Substitutions in a minibinder against a MarR family regulator

The target was a MarR family transcriptional regulator from Pseudomonadota.

Target sequence: MTTQNEKTELLQLADFLPYRLATLANRISYAIAEAYSSRFHLTIPAWRVMAVLGLEDNLTAADLVSRTAMDKVAISRAVSSLLDMECIHRELDEDDRRRALLTLTPKGRDIYQRIIPLARCYEQDLLNQLSDEEQQALKQITNKLQKRVNQWERNNVNPATLNKE

Starting binder sequence: MSNFDELKDFIRDFPEPAKKVYSLYKNGKKEESKDALHEMFNGVIDYDELESELDEFIEVYEELQ

Predicted structure:
Amino acid sequence: MTTQNEKTELLQLADFLPYRLATLANRISYAIAEAYSSRFHLTIPAWRVMAVLGLEDNLTAADLVSRTAMDKVAISRAVSSLLDMECIHRELDEDDRRRALLTLTPKGRDIYQRIIPLARCYEQDLLNQLSDEEQQALKQITNKLQKRVNQWERNNVNPATLNKE
Amino acid sequence: MSNFDELKDFIRDFPEPAKKVYSLYKNGKKEESKDALHEMFNGVIDYDELESELDEFIEVYEELQ
């Protein structure tokens, strides 16, 4: 019979920050999606594409991959779905015929505007569970962590380079 | 789930575009195959990446046969 206390290493997911943040973010996304997905026939990736285009038009699909930090296949599926629903329009870039630029159609923009208050409602309810001090701390903590992750990517960090610090 | 699993499912969901990419490749029309792959993926694959991404696509497509 093997003892557990000194010879078995387990990654306890409940205490592993990346898992905790990912599962929380996913569950929030699923809750918000319940408010829009059946009504507007949108998947989570499709809504995220619309949200990016709502802020900045005339983006390539590759730009959407970069802006959302989502898998290329997921973005490709979302673009196809939004084109089929006529929520986005695709037009060739006159300066580079190999590029297609995506924009929200009037239909897409109307749906985008209708979803915003639903998404904000869930965000506000979640934040209301926190004191002002907790909201401020959360903002500072997430900013610090995001800054460090940006440095990993900028500096091509790996386990060997982390150990030298 | 791996990127291969996502690519396999994508091919299964869009079999006619995938068949077009493969057919062009097997008939020696590599540049047309790259253009078809670009279109199938709605432009998410930059032109600089199409050669290597096509190689991966063909490998996965043949696995599914």
């Amino acid at each position: 019979m093997t003892t557990q206390n000194e010879k078995t290493e387990l990654l306890q997911l409940a205490d592993f920050l990346p898992y905790r943040l990912a599962t929380l973010a996913n569950r929030i996304s699923y809750a918000i999606a319940e408010a829009y997905s059946s009504r507007f026939h949108l998947t989570i990736p499709a809504w995220r594409v619309m949200a990016v285009l709502g802020l900045e038009d005339n983006l390539t699909a590759a730009d959407l991959v970069s802006r959302t930090a989502m898998d290329k296949v997921a973005i490709s599926r979302a673009v196809s779905s939004l084109l089929d629903m006529e929520c986005i329009h695709r037009e060739l870039d006159e300066d580079d015929r190999r590029r297609a630029l995506l924009t929200l159609t009037p239909k897409g923009r109307d749906i985008y505007q209708r979803i915003i208050p639903l998404a904000r409602c869930y965000e506000q309810d979640l934040l209301n569970q926190l004191s002002d001090e907790e909201q401020q701390a959360l903002k500072q903590i997430t900013n610090k962590l995001q800054k460090r992750v940006n440095q990993w990517e900028r500096n091509n960090v790996n386990p060997a380079t982390l150990n030298k610090e | 789930m791996s990127n291969f699993d996502e690519l396999k499912d994508f091919i299964r969901d869009f079999p006619e575009p995938a068949k077009k990419v493969y057919s062009l490749y097997k008939n020696g029309k590599k540049e047309e195959s790259k253009d078809a792959l670009h279109e199938m993926f709605n432009g998410v694959i930059d032109y600089d990446e199409l050669e290597s991404e096509l190689d991966e696509f063909i490998e996965v497509y043949e696995e599914l046969q």

All structures and outcomes here were computed, with each mutant judged on its predicted interface and none measured in an assay.

The first mutant, V44A, scored far above the starting binder. In a binder loop, V44 had rested against the target's A61, V65, K72, I75 and S76. Alanine reached only A61 and K72, but new contacts appeared nearby: the binder's M40 made a backbone hydrogen bond to target S76, and its F41 settled against target K72 and V73. The branched valine was probably too bulky to let this stretch of the binder sit close. V44A became the working design.

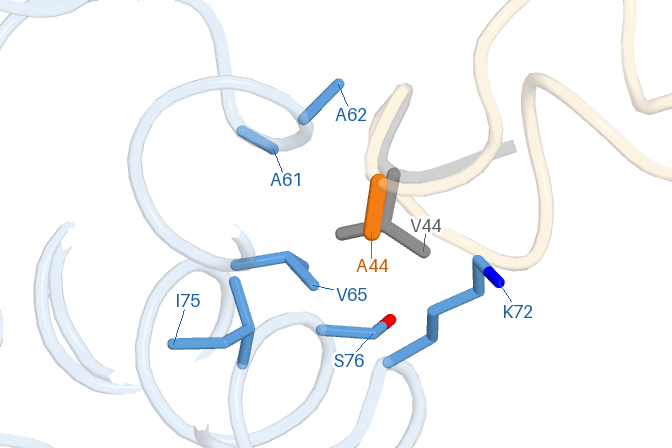
V44A beside target A61, A62, V65, K72, I75 and S76, with the old side chain in gray, the new one in orange and target residues in blue. Each close-up shows one of several predicted models, with close polar atoms joined by dashes; a bond that most other predictions lack is treated as absent in the text.

With D9W, predicted affinity decreased. D9, in the binder's first helix, had only grazed target R77, and tryptophan made a backbone hydrogen bond with that residue. The new bond does not explain the decline, though removing a negative charge near an arginine may have contributed.

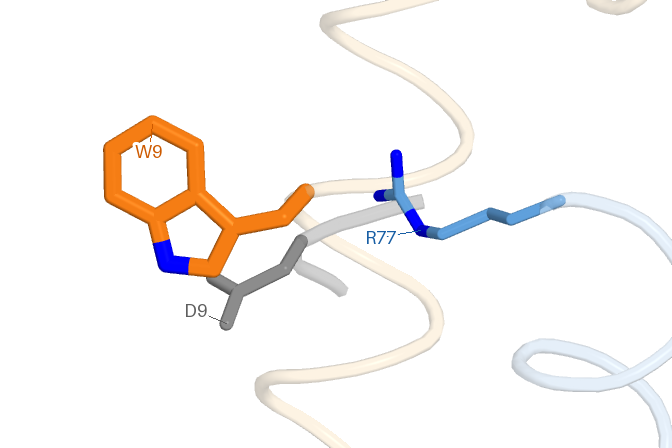
D9W with target R77.

A44Y came out far behind the working design in the prediction. Alanine had fitted against target A61 and K72, whereas the tyrosine mutant could not be placed reliably on the target, leaving no new contacts to interpret. A site that preferred alanine to valine plausibly had no room for an aromatic ring.

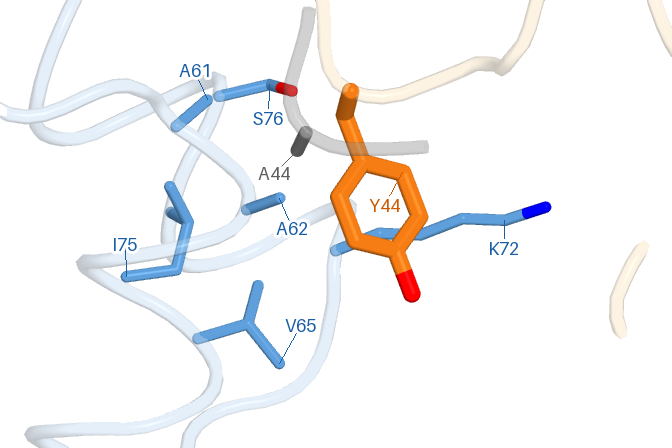
A44Y with target A61, A62, V65, K72, I75 and S76.

The modelled interface deteriorated with N42D. The binder's loop residue N42 had hydrogen bonded to the backbone of target S76 and to S76, S80 and R90, while lying against V79. Aspartate kept a bond to S76 and the V79 contact, and it formed a salt bridge with R90, but the bonds to S80 and the S76 backbone disappeared. An asparagine amide can both donate and accept hydrogen bonds, while a carboxylate only accepts them. That versatility seems to have been worth more than a charge pair.

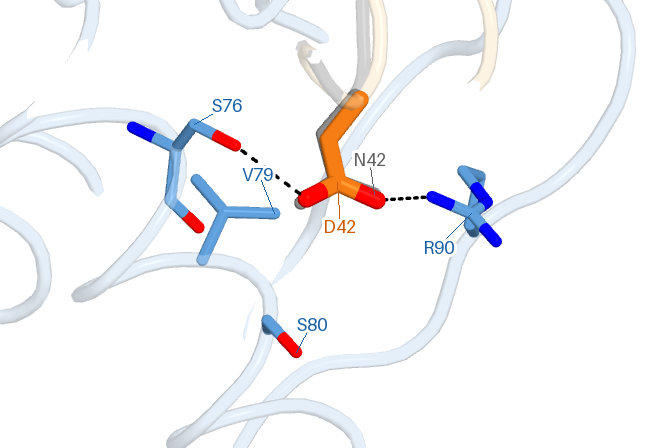
N42D with target S76, V79, S80 and R90.

Y47H left predicted affinity essentially unchanged. Y47, in the binder's fourth helix, lay against R98 in a target loop and hydrogen bonded to its backbone. Histidine did both as well, so the smaller ring appeared to be an adequate replacement. With nothing gained, the working design kept tyrosine.

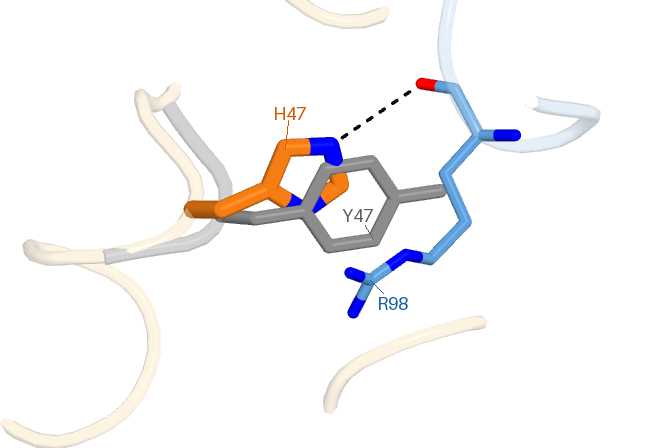
Y47H with target R98.

N42A scored below the working design. Alanine preserved the contact with target V79 but had no polar group to continue the asparagine's bonds to S76, S80 and R90. The backbone bond from binder M40 to target S76 also went. Together with N42D, this suggested that the amide's set of hydrogen bonds helped hold the loop in place.

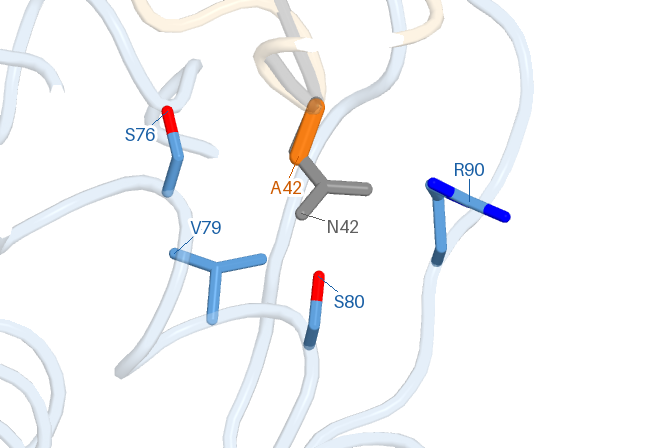
N42A with target S76, V79, S80 and R90.

Predicted affinity was lower for H38E. Histidine, in the binder's third helix, had made only a glancing contact with target R98. Glutamate lay more fully against that arginine, yet formed no salt bridge with it. The contacts offer no clear reason for the loss, but they show that placing an acid beside a base does not guarantee a charge pair.

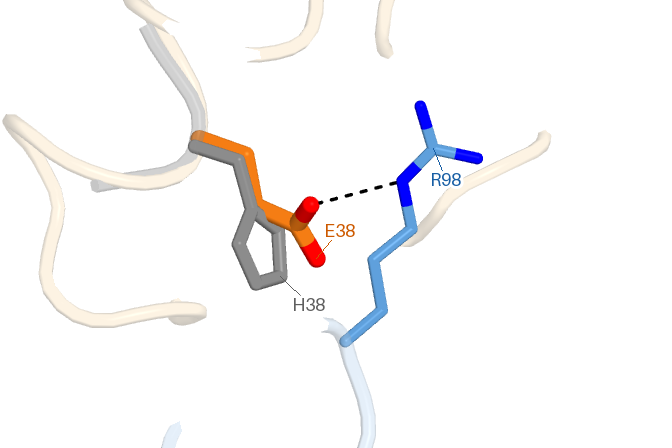
H38E with target R98.

Y47F scored about level with the working design and was not adopted. Phenylalanine, which lacks the tyrosine hydroxyl, lost the hydrogen bond to the backbone of target R98 while still resting against that residue. The bond therefore seemed dispensable. All three rings at this position shared the contact with R98, of a kind that suits the flat guanidinium group and long side chain of arginine.

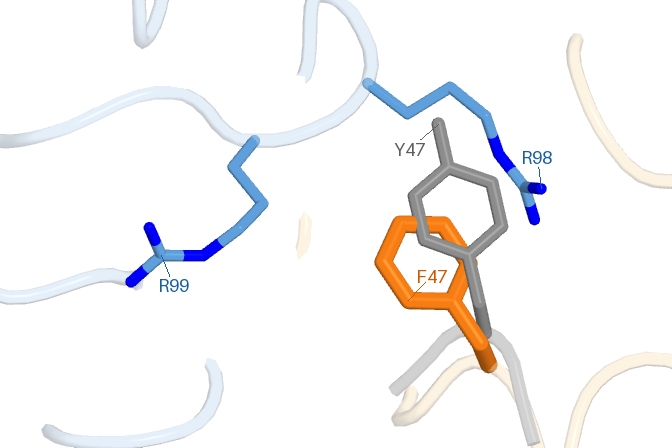
Y47F with target R98 and R99.

D46Q made no appreciable difference in the prediction. Aspartate in the binder loop had scarcely reached target A62. The longer, neutral glutamine lay against it, and binder E53 added a close contact with target K72. These extra contacts brought no evident benefit, and D46 stayed.

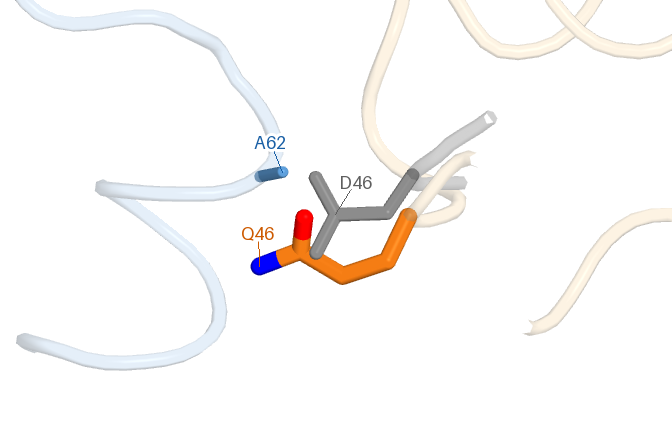
D46Q with target A62.

Predicted affinity fell sharply with D13W. From the binder's first helix, D13 had formed a salt bridge with target R77, and with tryptophan there the prediction gave no trustworthy binding arrangement. The charge pair may have been an important anchor, although this substitution removed a charge and added bulk at once, so the two effects cannot be separated.

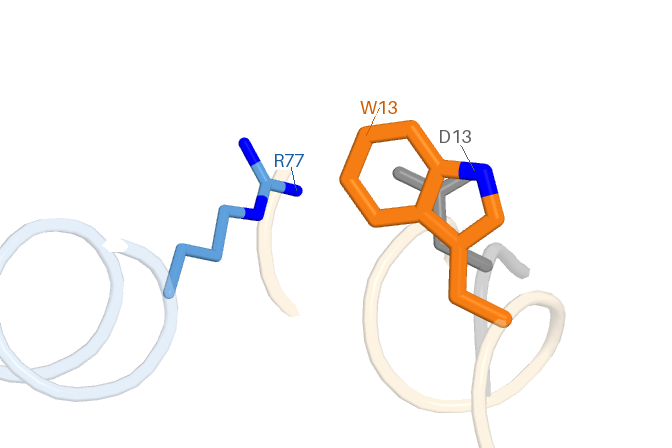
D13W with target R77.

A44M came out behind in the prediction. Methionine retained alanine's contacts with target A61 and K72 and extended to V65, but the interface shifted around it. Binder E6 gained a contact with target A74 and a salt bridge to R77, and binder D9 also met R77. Meanwhile, binder F10 left target V73, F41 left K72, and M40 lost its backbone bond to S76. The last two contacts had arrived with V44A, which suggests that the flexible methionine found room at the expense of the close fit alanine allowed.

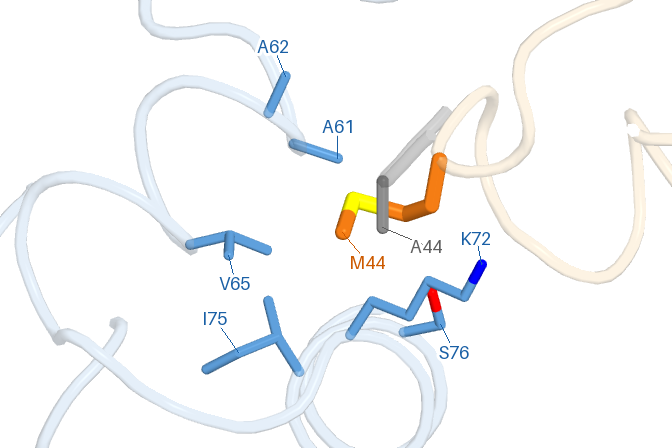
A44M with target A61, A62, V65, K72, I75 and S76.

With A44D, the modelled interface deteriorated severely. Alanine's contacts with target A61 and K72 gave way to a complex too uncertain to interpret. Although the lysine might look like a partner for an acid, A61, V65 and I75 make much of this part of the target nonpolar, and burying a carboxylate there would probably be costly.

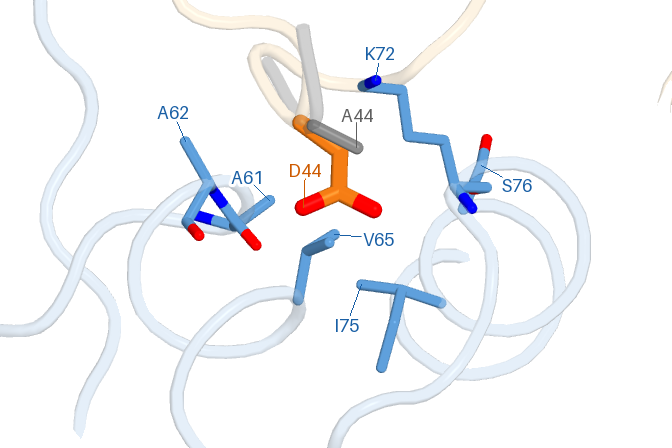
A44D laid onto the earlier design's pose, with target A61, A62, V65, K72, I75 and S76.

Predicted affinity increased with F10Y. In the binder's first helix, F10 had lain against target V73, S76 and R77. Tyrosine kept the contacts with V73 and R77 and made a hydrogen bond to S76, as its added hydroxyl would allow. The gain came even though binder M40 lost its backbone bond to S76 and binder F41 drew away from K72 and S76, so those contacts were not indispensable. A ring with a polar tip seemed well matched to a surface where a valine adjoins a serine. The working design now carried V44A+F10Y.

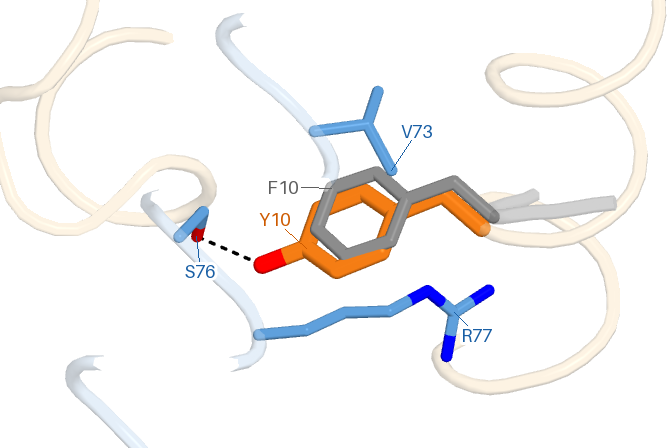
F10Y with target V73, S76 and R77.

A44E scored far below this new working design, in which alanine's remaining steady contact was with target K72. No dependable placement emerged for the glutamate mutant. Its longer reach did not solve the problem seen with aspartate, consistent with a confined site that tolerated neither extra bulk nor negative charge well.

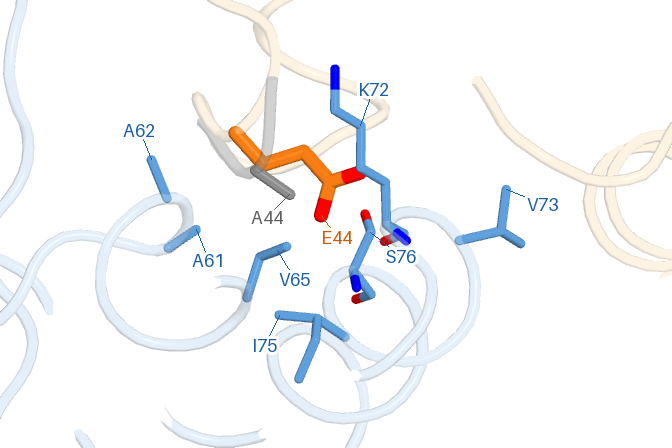
A44E with target A61, A62, V65, K72, V73, I75 and S76.

The modelled interface improved with E53D. Glutamate in the binder's fourth helix had formed a salt bridge with target K72, and aspartate kept it, while binder F41 regained its contact with target S76. Aspartate is shorter by one methylene and has less freedom to move, so it may have held the same charge pair in a more favorable geometry. The substitution joined the working design, giving V44A+F10Y+E53D.

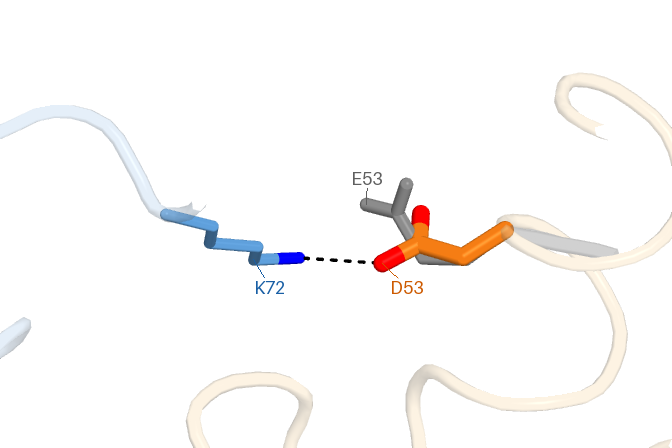
E53D with target K72.

Predicted affinity was much lower for K34E. K34, in the binder's third helix, had no consistent contact with the target, yet reversing its charge left the position of the binder uncertain. Interface contacts do not account for this. One possibility is that the lysine helped stabilize the binder's own acid-rich fold.

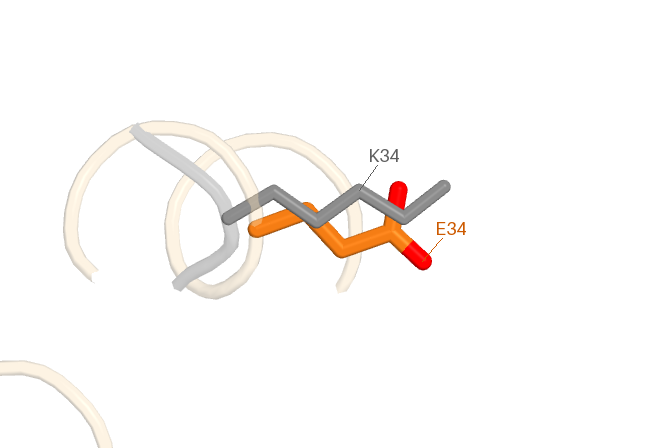
K34E laid onto the earlier design's pose, with no target residue close enough to be drawn.

L7H also came out far behind in the prediction. Both leucine and histidine at this position in the first helix only brushed target V73, and the one contact lost was between binder F41 and V73. That is a small visible change for so large an effect. Leucine may have supported the binder's hydrophobic core, and through it F41, in a way that the more polar histidine could not.

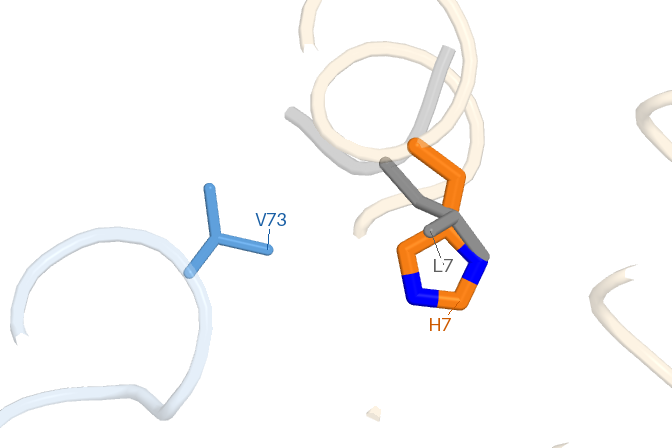
L7H with target V73.

A44G caused a steep decrease in predicted affinity. The methyl group that had touched target K72 was gone, and the mutant had no credible placement on the target. Smaller was thus not always better at this position. Glycine may have left a gap or made the loop too flexible, whereas alanine supplied a little nonpolar surface without crowding.

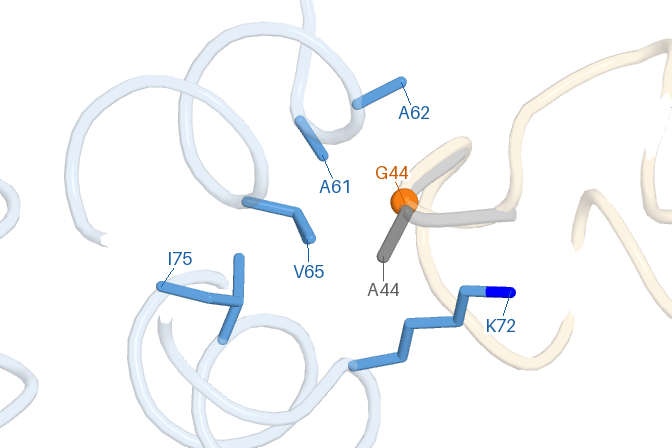
A44G laid onto the earlier design's pose, with target A61, A62, V65, K72 and I75.

For D35S, predicted affinity stayed about the same. D35, in the binder's third helix, had formed a salt bridge with target R98. Serine made no lasting contact with the target, and binder F41 lost its contact with S76. The salt bridge apparently contributed little, perhaps because water competes well for charges on a target loop. The working design kept D35.

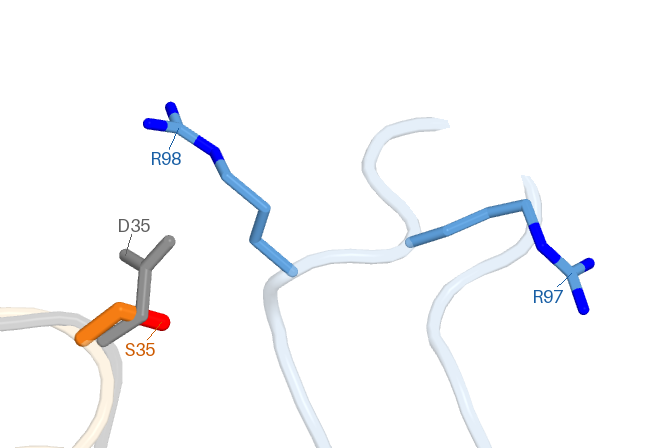
D35S with target R97 and R98.

The best design overall was V44A+F10Y+E53D, which scored far above the starting binder and had a confidently predicted interface.

Final binder sequence: MSNFDELKDYIRDFPEPAKKVYSLYKNGKKEESKDALHEMFNGAIDYDELESDLDEFIEVYEELQ

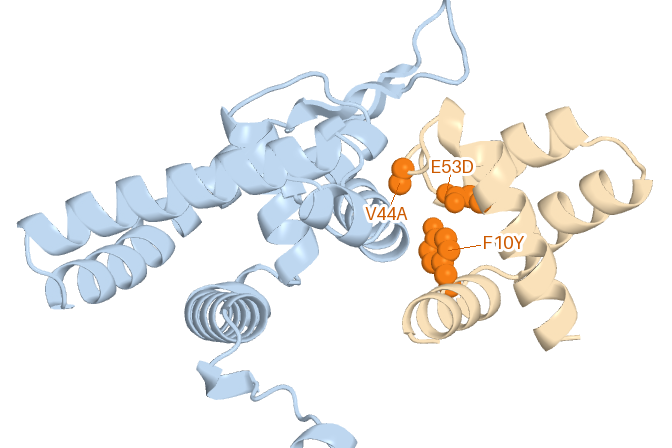
The whole final complex, with the target in pale blue, the binder in pale orange and the side chains that differ from the start as orange spheres.

The predictions favor a binder that fits closely along the target helix running from K72 to S80. At binder position 44, next to target K72, they favor alanine over every alternative tried, whether larger, acidic or smaller. At position 42 they favor asparagine, whose amide links target S76, S80 and R90. On either side of that asparagine, F41 lay against target K72, V73 and S76 in the final model, and G43 made a backbone-to-backbone hydrogen bond with target A62, although neither was itself varied. At position 10, tyrosine is preferred to phenylalanine, covering target V73 and R77 while bonding to S76.

The predictions also favor acids at particular places: D13 opposite target R77, and aspartate rather than glutamate at position 53 opposite K72, which the untested binder residue E49 also engaged. The area around target R98 was more forgiving, accepting tyrosine, histidine or phenylalanine at binder position 47 and serine at 35, though glutamate at 38 was disfavored. The changes to avoid are bulk, negative charge or glycine at 44, loss of the amide at 42, and tryptophan at 9 or 13. Binder L7 and K34 are also best retained, since the replacements tried were predicted to be very costly even though these residues made little or no contact with the target.